Engineer: What surface does this nanobody cover on TsaB, the tRNA threonylcarbamoyladenosine biosynthesis protein from Wenzhouxiangellaceae? Both chains are numbered sequentially, without antibody numbering.

Target: MIRLALETATEACSVALQINDELLVRRKIAARGHALLLLPWISELLAEASLDYGRLDALVVGRGPGGFTSLRIGLGVAQGIALARDLPVHPVSSLDALAESQAEDIDSPHLLALLDARMAEVYGACYRATPSGWSRQGEEFLAMPDAITLPQPGPWRAVGPGALRYRDSLSSMFRIEDFVEGWPDATALLRLADRNPAVSAQQLEPTYLRDQVADTGR

Starting binder: QVQLVESGGGSVQAGGSLRLSCAASGSISSFNFLAWFRQAPGKGREGVAVIILETIYRDAVKGRFTISQDNAKNTLYLQMNSLKPEDTAMYYCAALNFEDLAKYGFYEKGGHYWGQGTQVTVSS

Predicted complex (target, then binder):
């Protein structure tokens, strides 16, 4: 099983190539120009593995929520490759990938994953601990920190740039024992791929939680 | 806005050859993604050949089709050899850069980065 994963929802840009049980990864935090990184990184990883695009079995892509511009770049690259190679694409929530960064040390019954959505808002999702990792409770949301509602009183762990940025406000409202750094990452996407049914390249869409602002006149 | 015009389609017997051209109204060398797509009646649009940093071919055409570009003429080509009836389709070219993907998405602009197509018909 040879799979290629792209995660571009945040300023943490990553690509991972899975070759059975082995991983090759490129990653940069505070990336500028995701477009300038993705294609060279893919080429480098394939060359390092002595593979070409013909050997890929599937793509895995972070579908957001996240940065509007950077998501389109990652999805566009994935769509181009998938259309040429007739590859299935596993779209994975970037919030689920952020939660997966906390899967090796599940030490809390609940996890709050938060990305910075700008304009004093966050993209978020709530998770409960299970034997197999974090399981999302309810819908992904876009909210101001003071408008967040949690499904249980706690205790919670909070992860991600949105959690760190609004730590004081969140601490005053919720029983959160720990605030940790984390990012969505292409290796997390690969771990989550089999739980996310594949779609065709034409069906691949980002998650636009702000889409009420970009509502079509349909 | 760059316009794309496909030409070179037509009818040919199986085993024959055609060369498709895609003339761009502006510089083709600035695009990160150059491609030929095809769509048979009742089927979805599928990629045939793509230039990103490397050239990628669909398995069904590998060894038979060659994509190439002439930057001086701002033209993308598809050389199609050993044609088969299953190659019958409308053929489209596409040209995109990452700035356009970031601004407009892959499919959201419709024909802005796609030509009108040229029909290829291969008879047995």
């Amino acid at each position: 099983m040879i799979r290629l994963a792209l995660e571009t929802a945040t300023e943490a840009c990553s690509v991972a190539l899975q070759i059975n049980d082995e991983l090759l990864v490129r990653r940069k935090i505070a990336a500028r120009g995701h477009a300038l990184l993705l294609l060279p990184w893919i080429s480098e990883l394939l060359a390092e593995a002595s593979l070409d695009y013909g050997r890929l079995d599937a793509l895995v892509v972070g579908r957001g929520p996240g940065g509007f511009t950077s998501l389109r770049i990652g999805l566009g690259v994935a769509q181009g490759i998938a259309l040429a190679r007739d590859l299935p694409v596993h779209p994975v929530s970037s919030l689920d990938a952020l939660a997966e960064s906390q899967a090796e040390d599940i030490d809390s019954p609940h996890l709050l994953a938060l990305l910075d959505a700008r304009m004093a808002e966050v993209y978020g999702a709530c998770y409960r601990a299970t034997p197999s990792g974090w399981s999302r409770q309810g819908e992904e949301f876009l909210a101001m920190p003071d408008a967040i509602t949690l499904p249980q009183p706690g205790p919670w762990r909070a992860v991600g740039p949105g959690a760190l940025r609004y730590r004081d406000s969140l601490s005053s409202m919720f029983r959160i024992e720990d605030f940790v750094e984390g990012w969505p990452d292409a290796t997390a996407l690969l771990r989550l791929a089999d739980r996310n049914p594949a779609v065709s390249a034409q069906q691949l869409e980002p998650t636009y939680l702000r889409d009420q602002v970009a509502d079509t006149g349909r | 806005q760059v316009q794309l015009v496909e030409s070179g389609g037509g009818s040919v017997q199986a085993g024959g050859s055609l060369r498709l051209s895609c003339a761009a109204s502006g510089s083709i060398s600035s695009f990160n993604f150059l491609a030929w797509f095809r769509q048979a009646p009742g089927k979805g649009r599928e990629g045939v050949a793509v230039i990103i940093l490397e050239t990628i071919y669909r398995d069904a055409v590998k060894g038979r089709f060659t994509i190439s570009q002439d930057n001086a003429k701002n033209t993308l080509y598809l050389q199609m050899n050993s044609l088969k009836p299953e190659d019958t389709a409308m053929y489209y070219c596409a040209a995109l850069n990452f700035e356009d993907l970031a601004k407009y998405g892959f499919y959201e602009k419709g024909g802005h980065y796609w030509g009108q197509g040229t029909q290829v018909t291969v008879s047995s």

Analyst: A mostly helical patch, with target Leu39, Gly76, Gly80, Leu83 and Ala84 forming a largely nonpolar face bordered by Arg72, Arg85 and Asp86. Every structure and binding outcome here is computed, not measured.

Engineer: The starting binder is our baseline. In its CDR2, Arg58 forms a salt bridge with target Asp86 and a backbone hydrogen bond with Ala84, while Asp59 pairs with target Arg85. How do Arg58 to Asn and Asp59 to Gln change binding?

Analyst: They erode predicted binding severely, leaving no reliable pose. Neutral amides cannot form salt bridges, which may explain it, though either mutation could be responsible.

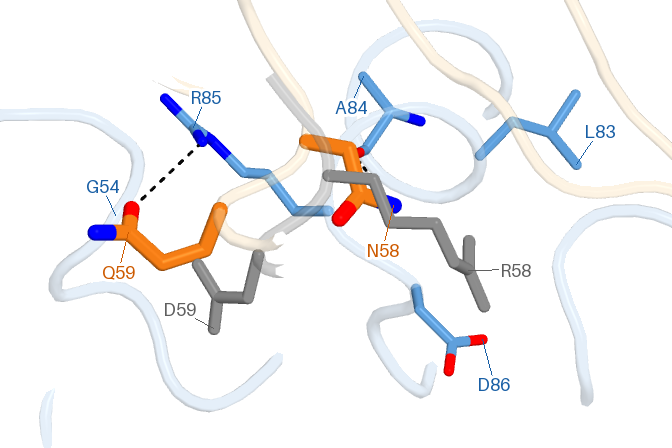
Binder Arg58 to Asn and Asp59 to Gln near target Ala84, Arg85 and Asp86, with old side chains gray, new ones orange and target residues blue. Dashes in these pictures mark polar contacts in a single prediction; the text counts only contacts that most of the models share.

Engineer: Take Ile56 to Phe with Leu101 to Arg. Ile56 rests against target Tyr53, Ala84 and Arg85, and CDR3's Leu101 against target Gly76. Stronger binder or weaker?

Analyst: Much weaker, as predicted, and the model cannot place it confidently. Phenylalanine may crowd its site, or arginine may bring charge onto a nonpolar surface.

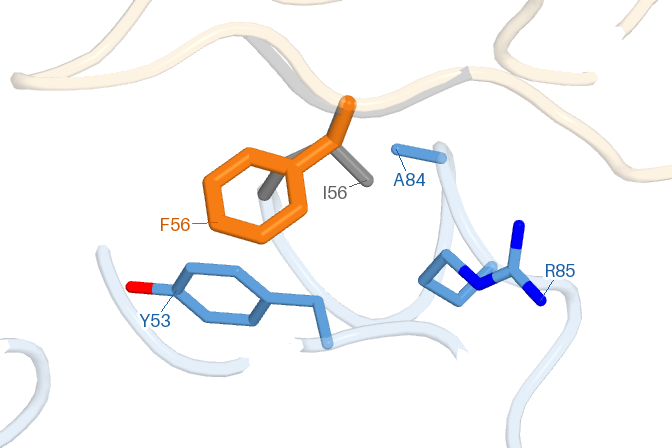
Binder Ile56 to Phe, overlaid on the earlier pose, with target Tyr53, Ala84 and Arg85.

Engineer: Glu54 hydrogen-bonds to target Ser43 and touches Tyr53, and Ala102 touches target Thr69 and Ile73. Quick check on Glu54 to Asp with Ala102 to Val: gain, loss or wash?

Analyst: A predicted gain, making this the baseline. Asp54 hydrogen-bonds to both target Ser43 and Tyr53. Val102 keeps alanine's contacts, adds target Phe68 and makes a backbone hydrogen bond to Arg72, although binder Arg58 loses its backbone bond to Ala84. The shorter acid and the larger hydrophobe may each fit better.

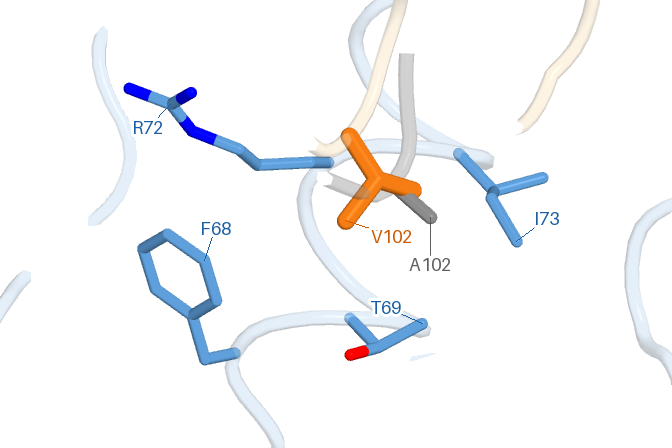
Binder Ala102 to Val with target Phe68, Thr69, Arg72 and Ile73.

Engineer: Leu101 now lies against target Ile73 and Gly76, and Tyr104 only grazes target Arg72. Gain, loss or no change from Leu101 to Asp with Tyr104 to Asn?

Analyst: A large predicted loss, with no dependable pose. Burying a carboxylate against a nonpolar helix is usually costly, but losing the tyrosine could also matter.

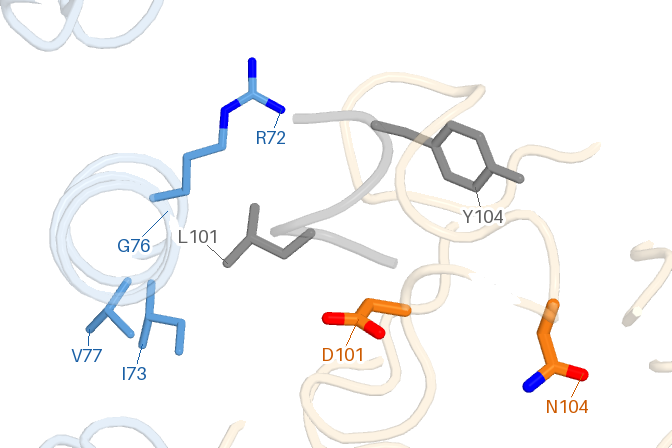
Binder Leu101 to Asp and Tyr104 to Asn, overlaid on the earlier pose, with target Arg72, Ile73 and Gly76.

Engineer: CDR1's Asn32 has no consistent target contact, and Gly105 just brushes target Arg72. With Asn32 to Tyr and Gly105 to Gln, is binding tightened or loosened?

Analyst: Greatly loosened, by the look of the prediction, which settles on no pose. The contacts don't explain it. Perhaps CDR3 needs glycine's backbone freedom.

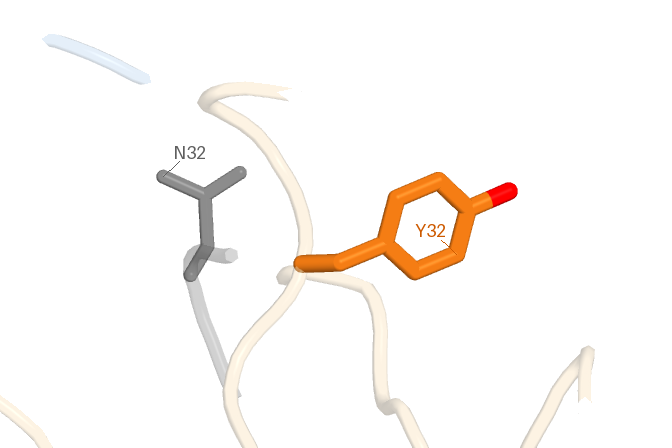
Binder Asn32 to Tyr, overlaid on the earlier pose, with no target residue close enough to draw.

Engineer: Leu53 touches target Leu39 and Pro40, and Tyr57 makes a backbone hydrogen bond to target Arg85. Would Leu53 to Ile with Tyr57 to Thr improve on the baseline?

Analyst: No, it is a predicted setback. Ile53 keeps only target Leu39, Thr57 merely skims Ala84 and Arg85, and binder Asp54 loses its hydrogen bonds. Both new residues branch close to the backbone, which might distort CDR2.

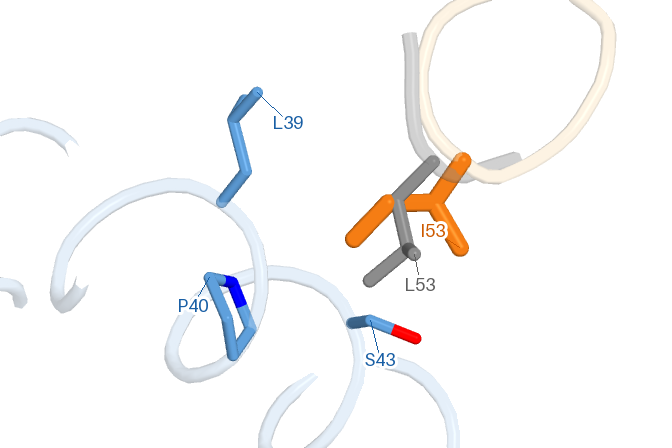
Binder Leu53 to Ile with target Leu39, Pro40 and Ser43.

Engineer: Phe98 contacts target Ala35, Leu39, Ile73 and Val77, and Tyr107 contacts target Leu83 and Gln202. What do Phe98 to Leu and Tyr107 to Gly do to binding?

Analyst: They sharply erode it in the prediction. Leu98 retains only target Ala35 and Ile73, and Gly107 hardly reaches Gln79. Removing both rings probably leaves too little surface buried.

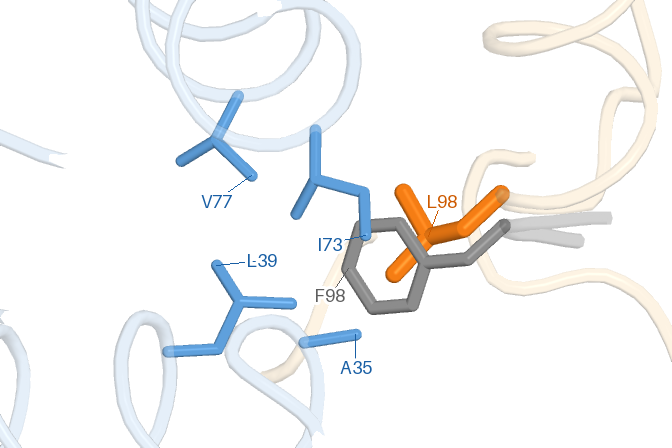
Binder Phe98 to Leu with target Ala35, Leu39, Ile73 and Val77.

Engineer: Ile56 still sits against target Tyr53, Ala84 and Arg85, while Phe106 covers target Gly76, Gln79, Gly80 and Leu83. Is the variant with Ile56 to Leu and Phe106 to Tyr stronger or weaker?

Analyst: Far weaker in the model, with no trustworthy pose. Both mutations look conservative, but leucine branches differently and tyrosine adds a hydroxyl that needs room and a partner. Either might spoil a snug fit.

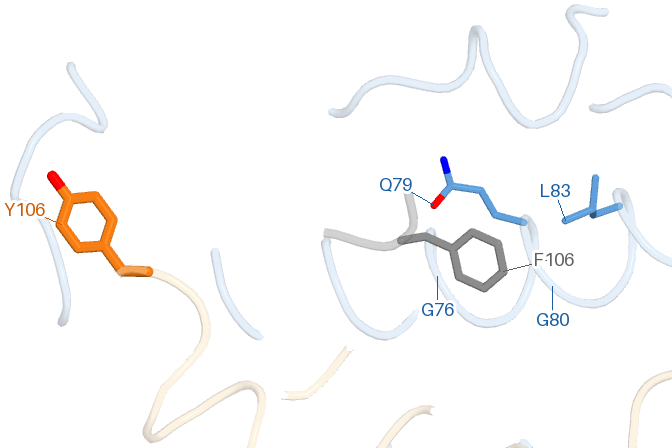
Binder Phe106 to Tyr, overlaid on the earlier pose, with target Gly76, Gln79, Gly80 and Leu83.

Engineer: Leu53 leans on target Leu39 and Pro40, and Leu101 on target Ile73 and Gly76. Leu53 to Gly with Leu101 to Met: gain, loss or wash?

Analyst: A computed gain, and the baseline from here. Gly53 has no lasting contact, while Met101 lies along target Gly76 and Gln79. Binder Ile52 gains target Ile81, Phe98 trades Ala35 and Ile73 for Gly76, and Val102 trades Thr69 for Pro206. Flexible methionine may follow the helix better, or glycine may let CDR2 settle.

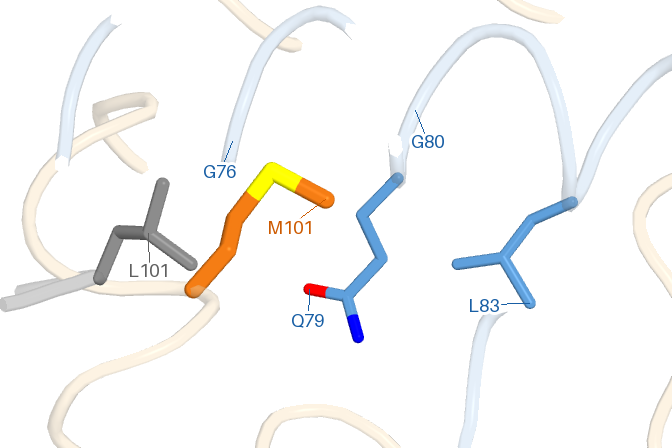
Binder Leu101 to Met, with the old binder overlaid on the new pose, near target Gly76, Gln79 and Gly80.

Engineer: Ile52 nestles against target Leu39 and Ile81, and His112 has no regular contact. Gain, loss or no change from Ile52 to Leu with His112 to Gln?

Analyst: A predicted loss. Leu52 touches the same residues and Gln112 stays uninvolved, but a backbone hydrogen bond between binder Gly47 and target Leu83 disappears. The local contacts offer no clear cause.

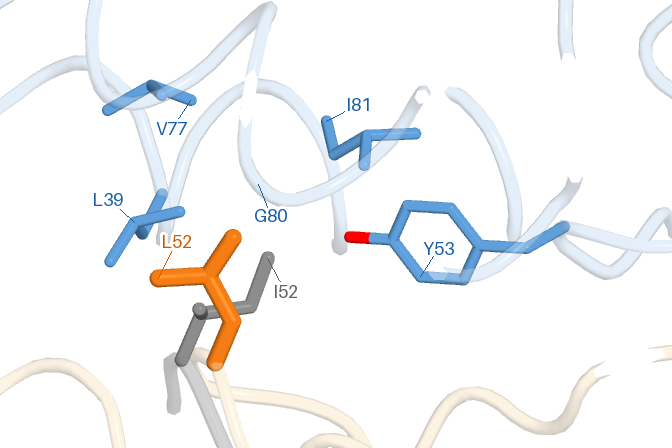
Binder Ile52 to Leu with target Leu39, Val77 and Ile81.

Engineer: Asn32 grazes target Ala35, and Asp54 hydrogen-bonds to target Ser43 and Tyr53. Do Asn32 to Asp and Asp54 to Ala tighten or loosen binding?

Analyst: They loosen it, going by the model. Asp32 makes no stable contact, and Ala54 touches target Tyr53 but cannot bond to either hydroxyl, a plausible cause. Binder Gly47 also loses its backbone bond, though Phe98 gains target Ile73 and Tyr107 gains Leu83.

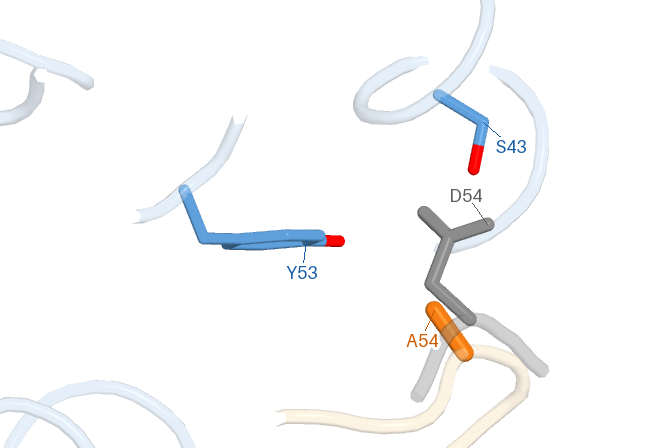
Binder Asp54 to Ala with target Ser43 and Tyr53.

Engineer: Tyr107 rests on target Gln202, and Gly111 has no persistent contact. Would switching to Tyr107 to Leu with Gly111 to Phe be an improvement?

Analyst: No, a setback is expected. Leu107 scarcely meets target Gln79, Phe111 lands on Leu83, and the pose moves. Some packing is gained, but hydrogen bonds go from binder Gly47 and Arg58 to target Leu83, and from Asp54 to target Tyr53. The new contacts seem not to repay that.

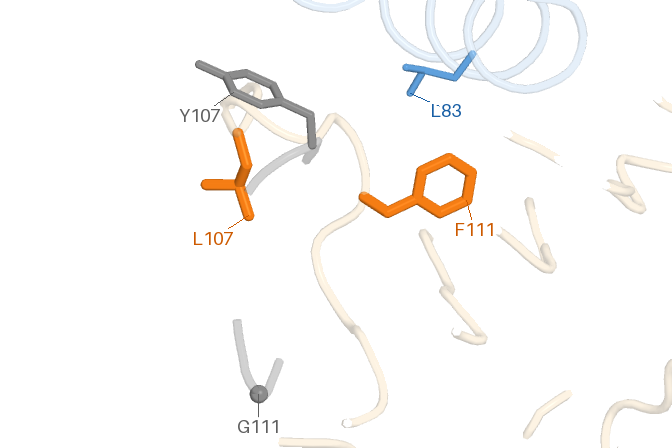
Binder Tyr107 to Leu and Gly111 to Phe, with the old binder overlaid on the new pose, near target Leu83.

Engineer: Phe98 now touches target Leu39, Gly76 and Val77, and Glu108 has no steady partner. How do Phe98 to Met and Glu108 to Val affect binding?

Analyst: Predicted binding erodes badly. The binder shifts, with Met98 on target Ala35, Leu39 and Val77, and Val108 brushing Gln79, Leu83 and Gln202. Binder Met101 loses target Gln79, and Val102 moves from Pro206 back toward Thr69 and Ile73. A rigid ring at 98 may anchor CDR3, though neither replacement there comes alone.

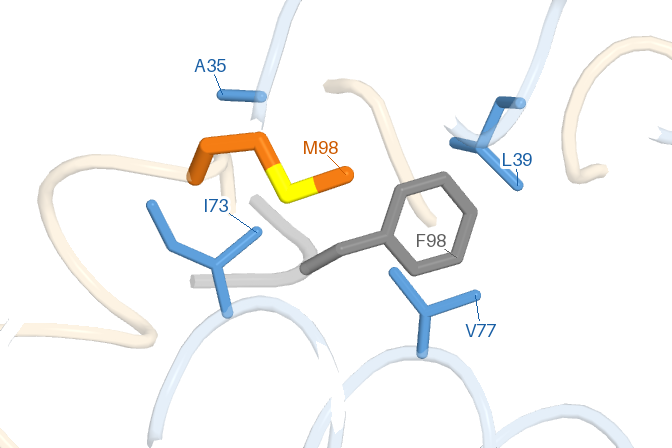
Binder Phe98 to Met, with the old binder overlaid on the new pose, near target Ala35, Leu39 and Val77.

Engineer: Thr55 has no consistent contact, while Ile56 fits among target Tyr53, Ile81, Ala84 and Arg85. Stronger or weaker with Thr55 to Pro and Ile56 to Val?

Analyst: Much weaker, computationally. Pro55 stays off the target and Val56 misses target Ile81. Binder Tyr107 gains a hydrogen bond to target Gln202, but those to target Leu83 and Tyr53 vanish. Proline may strain the loop, or valine may underfill the site.

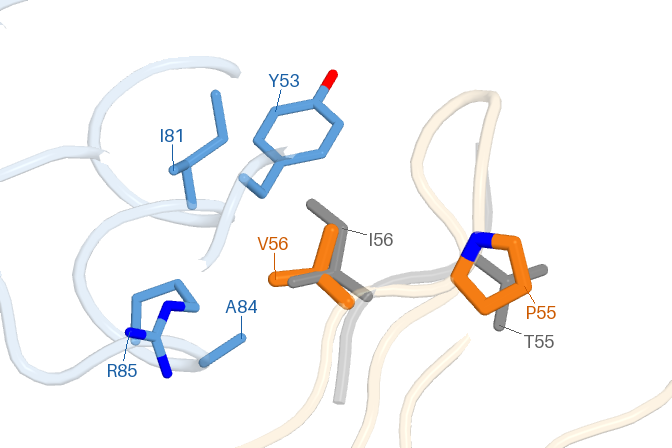
Binder Ile56 to Val and Thr55 to Pro with target Tyr53, Ile81, Ala84 and Arg85.

Engineer: Asp54 bonds to target Ser43 and Tyr53, and Arg58 now bonds to the backbone of target Leu83. Asp54 to His with Arg58 to His: gain, loss or wash?

Analyst: A predicted loss. His54 touches target Tyr53 without hydrogen bonding, and His58 only skims Ala84, Arg85 and Asp86. Histidine probably matches neither aspartate's geometry nor arginine's reach.

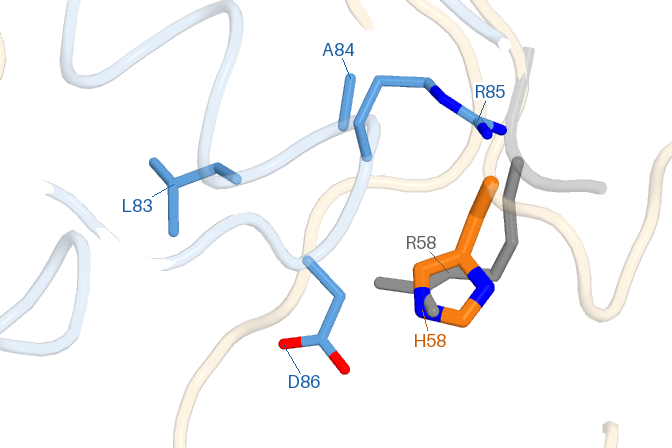
Binder Arg58 to His with target Leu83, Ala84, Arg85 and Asp86.

Engineer: Which design is best overall?

Analyst: The one carrying Leu53 to Gly, Glu54 to Asp, Leu101 to Met and Ala102 to Val. It is predicted to bind far better than the start, with a confidently modelled interface.

Final binder: QVQLVESGGGSVQAGGSLRLSCAASGSISSFNFLAWFRQAPGKGREGVAVIIGDTIYRDAVKGRFTISQDNAKNTLYLQMNSLKPEDTAMYYCAALNFEDMVKYGFYEKGGHYWGQGTQVTVSS

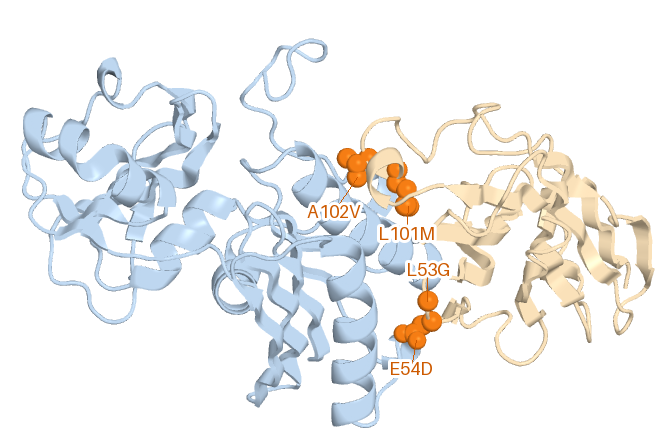
The whole final complex, with the target pale blue, the binder pale orange and side chains that differ from the start as orange spheres.

Engineer: So what does this target want from a binder?

Analyst: The predictions favor close nonpolar packing along its helices: binder Phe33 on target Gly80, Phe37 and Phe106 on Leu83, Phe98 on Leu39 and Val77, Met101 on Gly76 and Gln79, and Val102 on Leu75 and Pro206. Isoleucines at binder 52 and 56 both meet target Ile81, and Tyr107 covers target Gln202.

Around that core, they favor a short acid at binder 54 for target Ser43 and Tyr53, arginine at 58 for the target's Leu83 backbone, and Asp59 opposite target Arg85. Binder position 53 can do without a side chain.

Since the mutations come in pairs, individual blame is uncertain. Still, the predictions argue against charge at binder 101, removing the rings at 98 and 107, stripping the polar bonds at 54, 58 and 59, and assuming that a similar side chain can stand in for Ile52, Ile56 or Phe106.